A histidine at the end of a helix, just where the chain turned into a loop, lay at the centre of the site on the target, a thiamine-binding protein domain-containing protein from Methylothermaceae. The binder was a nanobody. Nothing was measured at the bench: all structures and effects on binding were a model's predictions.

Target sequence: MQIQVEFSIVPIGGDPHLARDIARCQQILLEHGLHVELHAMGTNIEGDWDTVMTAIRACHQALHQAGRPRLYGVLKIVSAGDGEKPFEDKVNRVQQFMVAGAD

Starting nanobody, numbered sequentially along its chain: ELQLVESGGGLVQAGGSLTVSCAASGFDIDLFPNGWSRQAPGKERELVAGILGDGSTRYADTVKGRFTISRDNAKNTLYLQMNSLKPEDTAMYYCARLMFDRRSGELHPRYWGQGTQVTVSG

Here is the predicted structure of the unmutated complex.
């Protein structure tokens, strides 16, 4: 089943500088062959349900092993029975309505 | 710290069978694509078998039907069962953690161990 998710992961406590943690997670997501789009508040991911969930678990494990004892994660999931539209299509549709409304 | 330690290599007669194994540490093998590469003397490394995160397997044409990749998640160990061995299978066999390239659909080694020698005499 193909899904889209917005994924964020934040260490609780310790060094507040997260760039290395986020970079490690990005690499893990890419190693699983997922479509990945990093943004300022998290990461958009598209892929098979089982592959996405496995990669997210691998991210949590990797950060714990790197000395982050507690992690707060948020995962927003979209699934559709007849197929899910790519993230780019959703953004383009919103932009079309913005341009049309300006007219 | 990521480590991959191969074992089980040795000398075997043509037509024989051998299982090589790989103990992984620093990551759980069920959370990443893994596989086996080999390097014959004077040749480049070649990926011969892979297992993806969803458990699906892939094989090079030269070993298809003869080699079987598997894993034991409880032992964090990857296996390669090699049957009907040929002299051309003689190589150093490397366990690897793989990257799946979404664009090409190919698997590429990212990390690998020291290797275990398999020699097939004929």
């Amino acid at each position: 089943m193909q899904i889209q998710v917005e994924f964020s992961i934040v260490p609780i406590g310790g060094d507040p500088h997260l760039a290395r943690d986020i970079a490690r997670c990005q690499q893990i997501l890419l190693e699983h062959g997922l479509h990945v789009e990093l943004h300022a508040m998290g990461t958009n991911i598209e892929g098979d349900w089982d592959t996405v969930m496995t990669a997210i678990r691998a991210c949590h494990q990797a950060l714990h092993q790197a000395g982050r004892p507690r992690l707060y994660g948020v995962l927003k999931i979209v699934s559709a029975g007849d197929g899910e539209k790519p993230f780019e299509d959703k953004v383009n549709r919103v932009q079309q309505f913005m341009v049309a409304g300006a007219d | 710290e990521l480590q991959l330690v191969e074992s089980g290599g040795g000398l075997v007669q043509a037509g024989g069978s051998l299982t090589v194994s790989c103990a992984a540490s620093g990551f759980d093998i069920d959370l990443f694509p893994n596989g086996w590469s080999r390097q014959a003397p004077g040749k480049e490394r070649e990926l011969v078998a892979g297992i993806l995160g969803d458990g699906s397997t892939r094989y090079a044409d030269t070993v298809k039907g003869r080699f079987t990749i598997s894993r034991d998640n409880a032992k964090n160990t990857l296996y390669l069962q090699m049957n009907s061995l040929k002299p051309e299978d003689t190589a150093m066999y490397y366990c690897a953690r793989l990257m799946f390239d979404r664009r090409s659909g190919e698997l590429h080694p990212r990390y690998w161990g020291q290797g275990t020698q398999v020699t097939v005499s004929g």

The nanobody's CDR1 lay across this histidine, target H32, and a neighbouring helix carrying R57, A58 and Q61. CDR3 followed the target from E31 through the loop at G33 and L34 to the strand residue H35. Binder R97 and R110 formed salt bridges with target E31, and binder M99 rested against it. This design served as the initial running best.

The first variant changed R to S at position 102 in CDR3, where the arginine had lain along target G33, L34 and H35. The mutation was predicted to be severely damaging. The model could no longer place the nanobody with confidence, possibly because serine was too short to cover the surface that arginine had spanned.

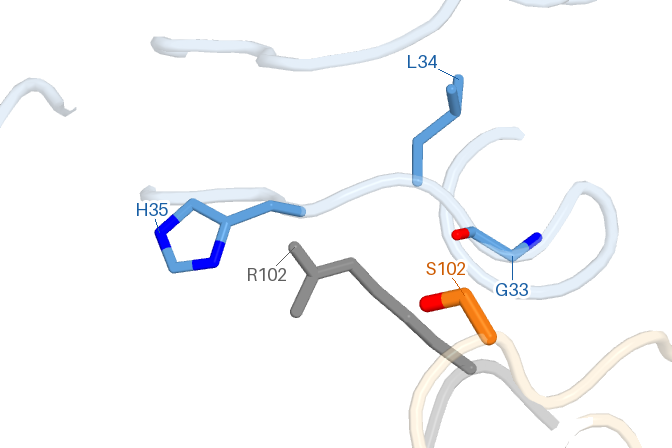
R to S at position 102, overlaid on the earlier pose, with the old side chain gray, the new one orange and target G33, L34 and H35 blue. The close-ups each come from a single predicted structure, whose polar contacts are dashed; the text goes by what most predictions agree on, which may be fewer bonds.

Two mutations came together next, L to D at position 31 and F to K at position 100. Binder L31 had touched target R57, A58 and Q61 and made a backbone hydrogen bond to H32. Binder F100 had rested on target H32 and G33, its backbone bonded to that of E31. The variant was far less likely to bind, by the model, and yielded no reliable complex. Burying charges in place of hydrophobic groups was probably costly, though neither mutation could be blamed individually.

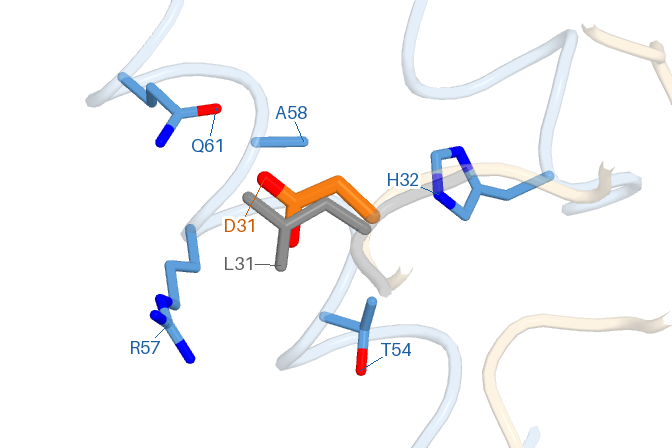
L to D at position 31, overlaid on the earlier pose beside target H32, T54, R57, A58 and Q61.

Changing R to Y at position 102 put an aromatic ring where arginine had met target G33, L34 and H35. The modelled interface deteriorated sharply, and the nanobody's placement became uncertain. Bulk alone apparently could not stand in for the long, flexible, charged side chain.

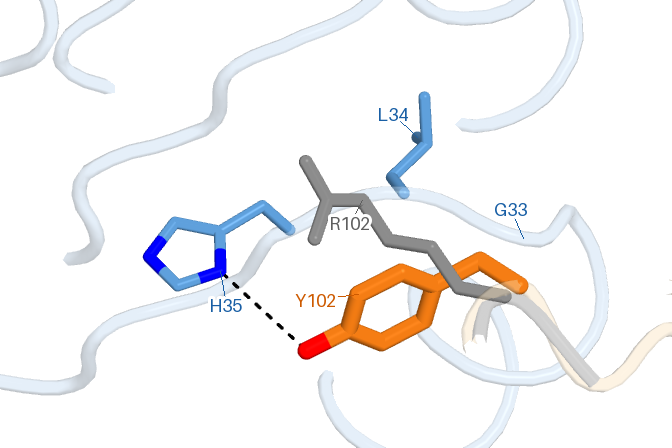
R to Y at position 102, with target G33, L34 and H35.

Another CDR3 variant changed Y to N at position 111, whose tyrosine had only grazed target E31. This was expected to reduce affinity greatly, and no dependable binding geometry emerged. So slight a contact did not explain the loss, although the ring may have helped support the shape of CDR3.

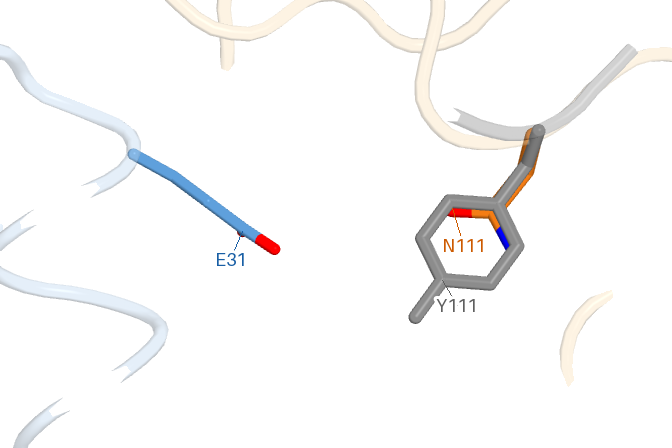
Y to N at position 111, near target E31.

The mutation F to L at position 100 replaced the ring that had rested on target H32 and G33, at a residue whose backbone paired with that of target E31. It was predicted to be advantageous, and the variant became the running best. L100 kept those contacts and added a backbone-to-backbone hydrogen bond with target G33. The smaller hydrophobic side chain probably let the two main chains draw closer.

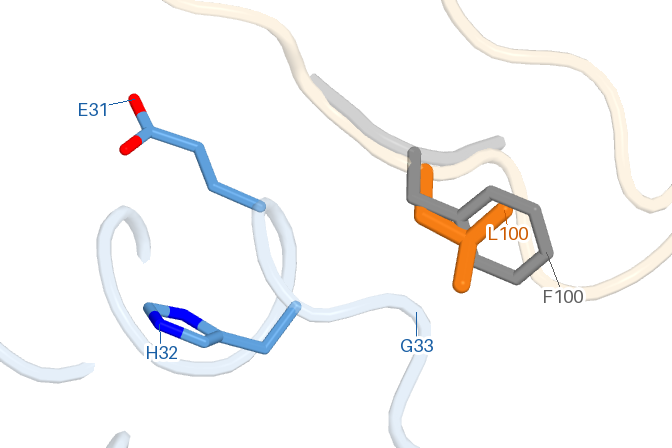
F to L at position 100, with target E31, H32 and G33.

With L100 carried forward, the next variant changed L to I at position 31, where leucine had leaned on target R57, A58 and Q61 and bonded through its backbone to H32. By the model, it was much less likely to bind, and its orientation was unresolved. Isoleucine has the same size as leucine but branches closer to the backbone, which may have crowded CDR1 or fitted the target helix poorly.

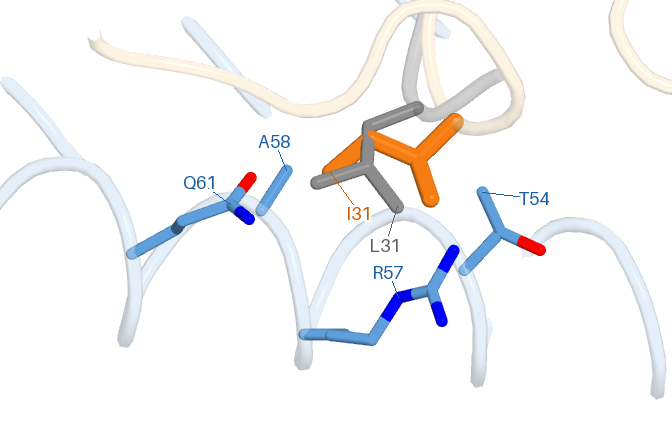
L to I at position 31, facing target T54, R57, A58 and Q61.

A double variant combined D to S at position 28 with R to L at position 110. Binder D28 had touched and hydrogen-bonded to target Q61, while binder R110 had formed a salt bridge with target E31. The modelled interface improved greatly, and both mutations entered the running best. S28 hydrogen-bonded to Q61 through both backbone and side chain, L110 lay against E31, and binder P33 gained a contact with target H32. Serine may have allowed a closer approach, and the lost salt bridge may have been dispensable because binder R97 still supplied one. The two contributions could not be separated.

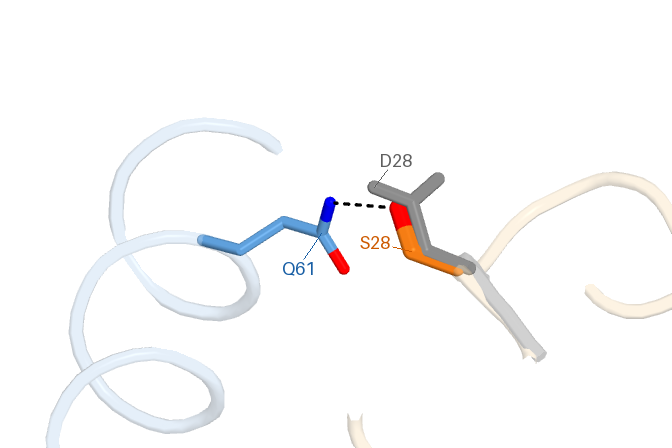
D to S at position 28, beside target Q61.

In CDR1, P to Y at position 33 altered the proline that now touched target H32. The mutation was expected to enhance affinity and was kept in the running best. Y33 still lay against H32 and also hydrogen-bonded to its backbone, while binder L100 lost its contact with that histidine. Tyrosine's pairing of a broad ring with a polar hydroxyl likely outweighed this loss.

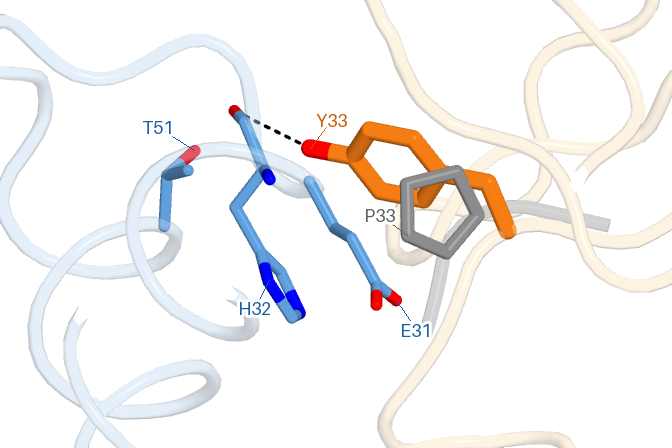
P to Y at position 33, with target E31, H32 and T51.

The next variant paired L to M at position 31 with R to Y at position 102. The leucine had contacted target H32, R57, A58 and Q61, and the arginine target G33, L34 and H35. The pair was predicted to be damaging and was dropped. Both new residues preserved those contacts, and M31 also reached target T54, so the contacts offered no explanation. Y102 was a suspect, having fared badly alone, but M31 could not be cleared.

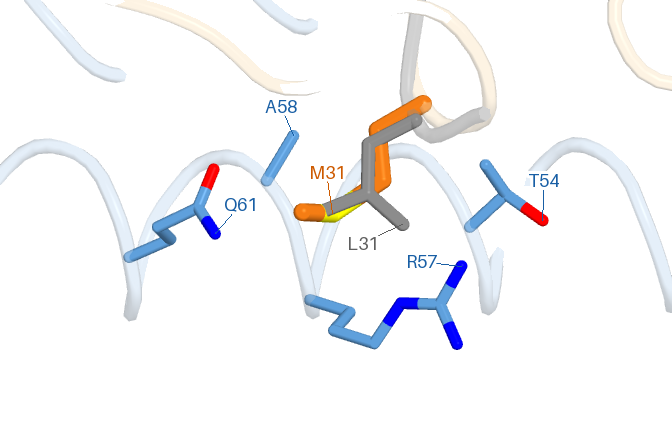
L to M at position 31, against target T54, R57, A58 and Q61.

Changing F to Q at position 32 of the binder replaced a CDR1 ring that sat among target I28, H32 and A58. The modelled interface deteriorated severely, leaving no trustworthy arrangement of the two proteins. A flexible, polar amide was probably a poor match for this largely nonpolar patch between helices.

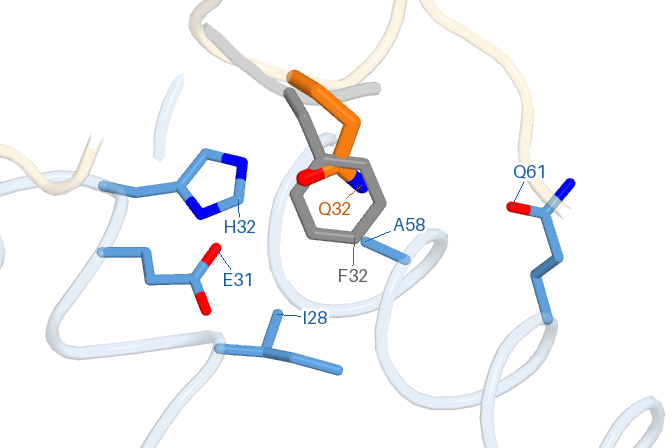
F to Q at position 32, overlaid on the earlier pose with target I28, E31, H32, A58 and Q61.

Back in CDR3, L to M at position 100 changed a residue that touched target G33 and shared backbone hydrogen bonds with E31 and G33. The mutation was predicted to be tolerated, without gain, so leucine stayed. M100 still touched G33 and bonded to E31 but lacked the hydrogen bond to G33. That bond was therefore unlikely to be the whole reason leucine had surpassed phenylalanine; a slimmer, nonaromatic side chain may have mattered more.

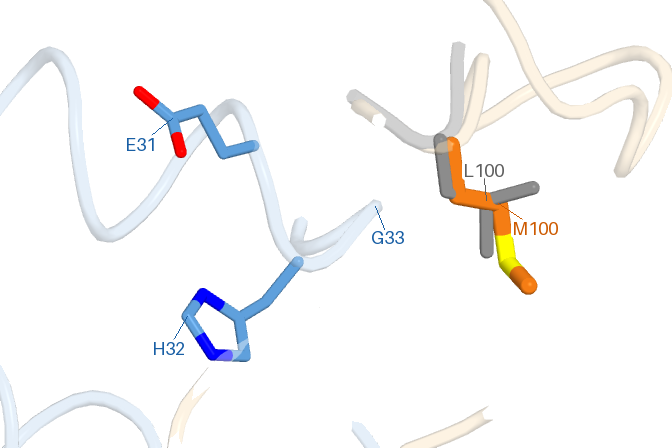
L to M at position 100, with target E31, H32 and G33.

The mutation F to V at position 32 set a small hydrophobic group where the binder's ring had met target I28, H32 and A58. It was expected to reduce affinity steeply, and the model found no convincing complex. Valine presumably lacked the reach to bridge the two helices.

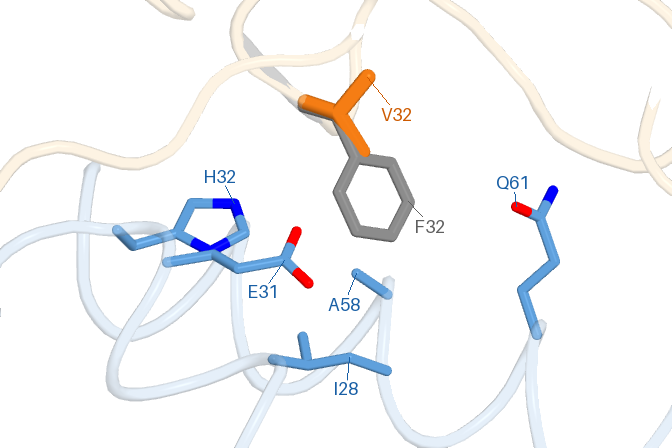
F to V at position 32, overlaid on the earlier pose among target I28, E31, H32, A58 and Q61.

Another pair joined Y to V at position 33 with R to K at position 102. The tyrosine had covered target H32 and bonded to its backbone, and the arginine had followed target G33, L34 and H35. This variant was less likely to bind, by the model. K102 kept the arginine's contacts, whereas V33 touched H32 without the hydrogen bond. Target H32 also lost binder F32 and regained binder L100, and binder D54 came near the like-charged target D48. The missing bond and this repulsion were plausible causes, but neither mutation was tested alone.

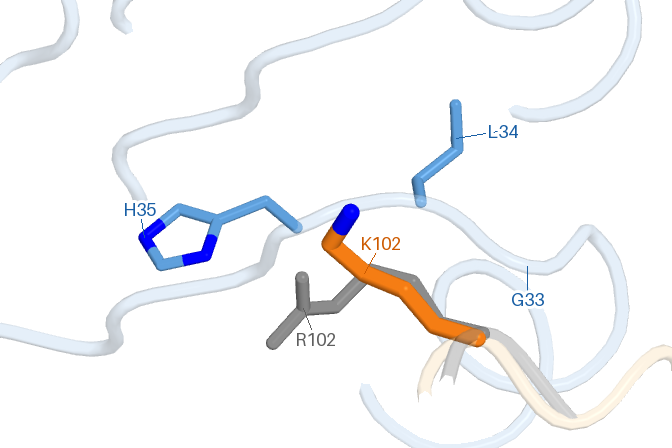
R to K at position 102, along target G33, L34 and H35.

With F to I at position 32, a branched aliphatic side chain replaced the binder ring contacting target I28, H32 and A58. The mutation was predicted to be highly damaging, and the nanobody could not be positioned reliably. Hydrophobicity alone seemed insufficient here, pointing to a need for the ring's size or flat shape.

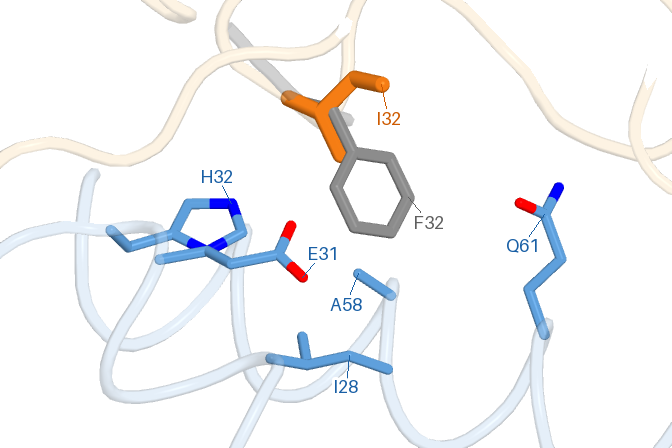
F to I at position 32, with target I28, E31, H32, A58 and Q61.

The next variant changed D to T at position 30, a CDR1 residue that had merely brushed target T54. The modelled interface was essentially unchanged, and the running best kept aspartate. Threonine made the same marginal contact, suggesting that the charge mattered little at this edge.

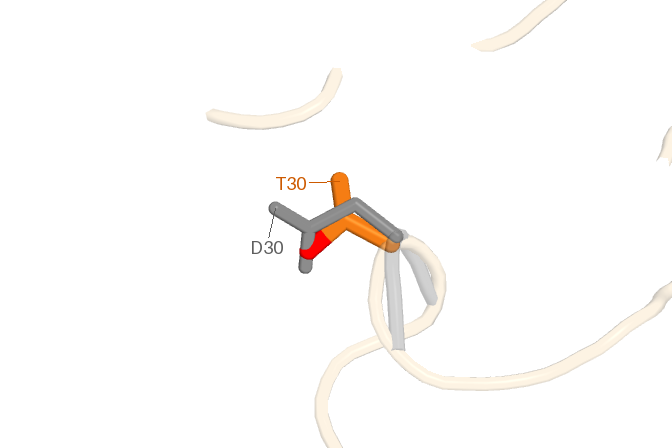
D to T at position 30, with no target residue close enough to be drawn.

The mutation L to A at position 110 shortened a CDR3 side chain that lay against target E31. Affinity was expected to stay about the same, and leucine was retained. Alanine scarcely reached E31, so leucine's contact probably contributed little. The earlier gain from the double variant thus more plausibly came from S28, the removal of R110, or both.

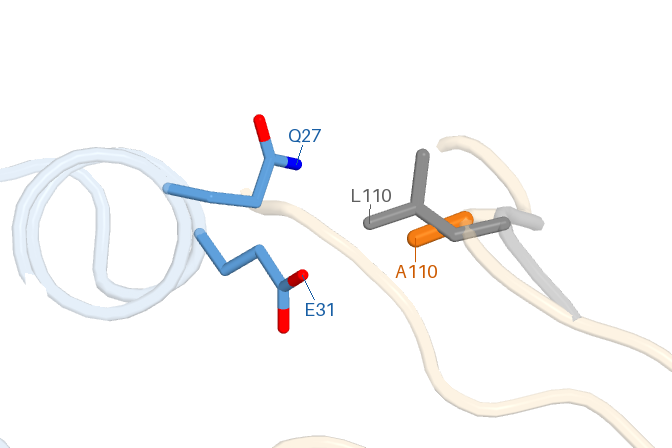
L to A at position 110, near target Q27 and E31.

Changing F to Y at position 32 added a hydroxyl to the binder ring seated among target I28, H32 and A58. It was predicted to be tolerated but offered no advantage, so phenylalanine remained. Tyrosine preserved the same contacts. Set beside glutamine, valine and isoleucine, it supported the inference that this position needed an aromatic ring.

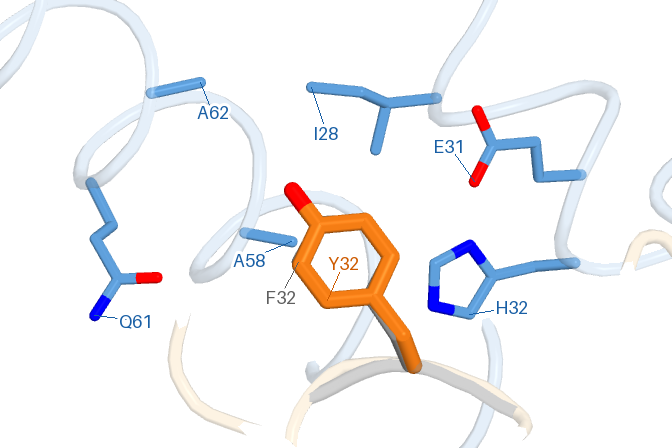
F to Y at position 32, with target I28, E31, H32, A58, Q61 and A62.

The best design overall carried D to S at position 28, P to Y at position 33, F to L at position 100 and R to L at position 110. By the model, it was far more likely to bind than the start, and its interface was predicted with confidence.

Final sequence: ELQLVESGGGLVQAGGSLTVSCAASGFSIDLFYNGWSRQAPGKERELVAGILGDGSTRYADTVKGRFTISRDNAKNTLYLQMNSLKPEDTAMYYCARLMLDRRSGELHPLYWGQGTQVTVSG

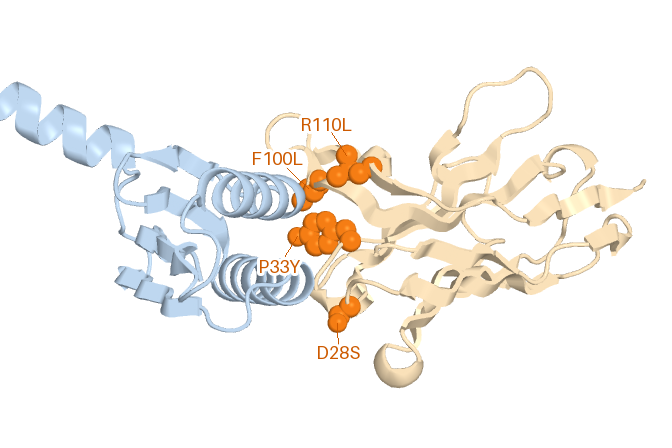
The whole final complex, with the target pale blue, the binder pale orange and the side chains that differ from the start as orange spheres.

The predictions favored a binder that gripped the helix end at target E31 and H32 with both loops. In CDR1, this meant F or Y at position 32 between the helices, leucine at 31 against target R57, A58 and Q61, and tyrosine at 33 bonding to the backbone of target H32. A small, polar serine at 28 suited target Q61, though it was tested only in a pair. In CDR3, the favored designs had L or M at 100 with its backbone paired to the target's, arginine at 102 along the target loop, and tyrosine at 111. Binder R97 and M99 contacted target E31 but were never varied. Binder position 30 accepted D or T, and 110 accepted L or A. The changes to avoid, by the model, were removing the ring at 32 or 111, branching near the backbone at 31, replacing R102, and placing charges at 31 and 100 together.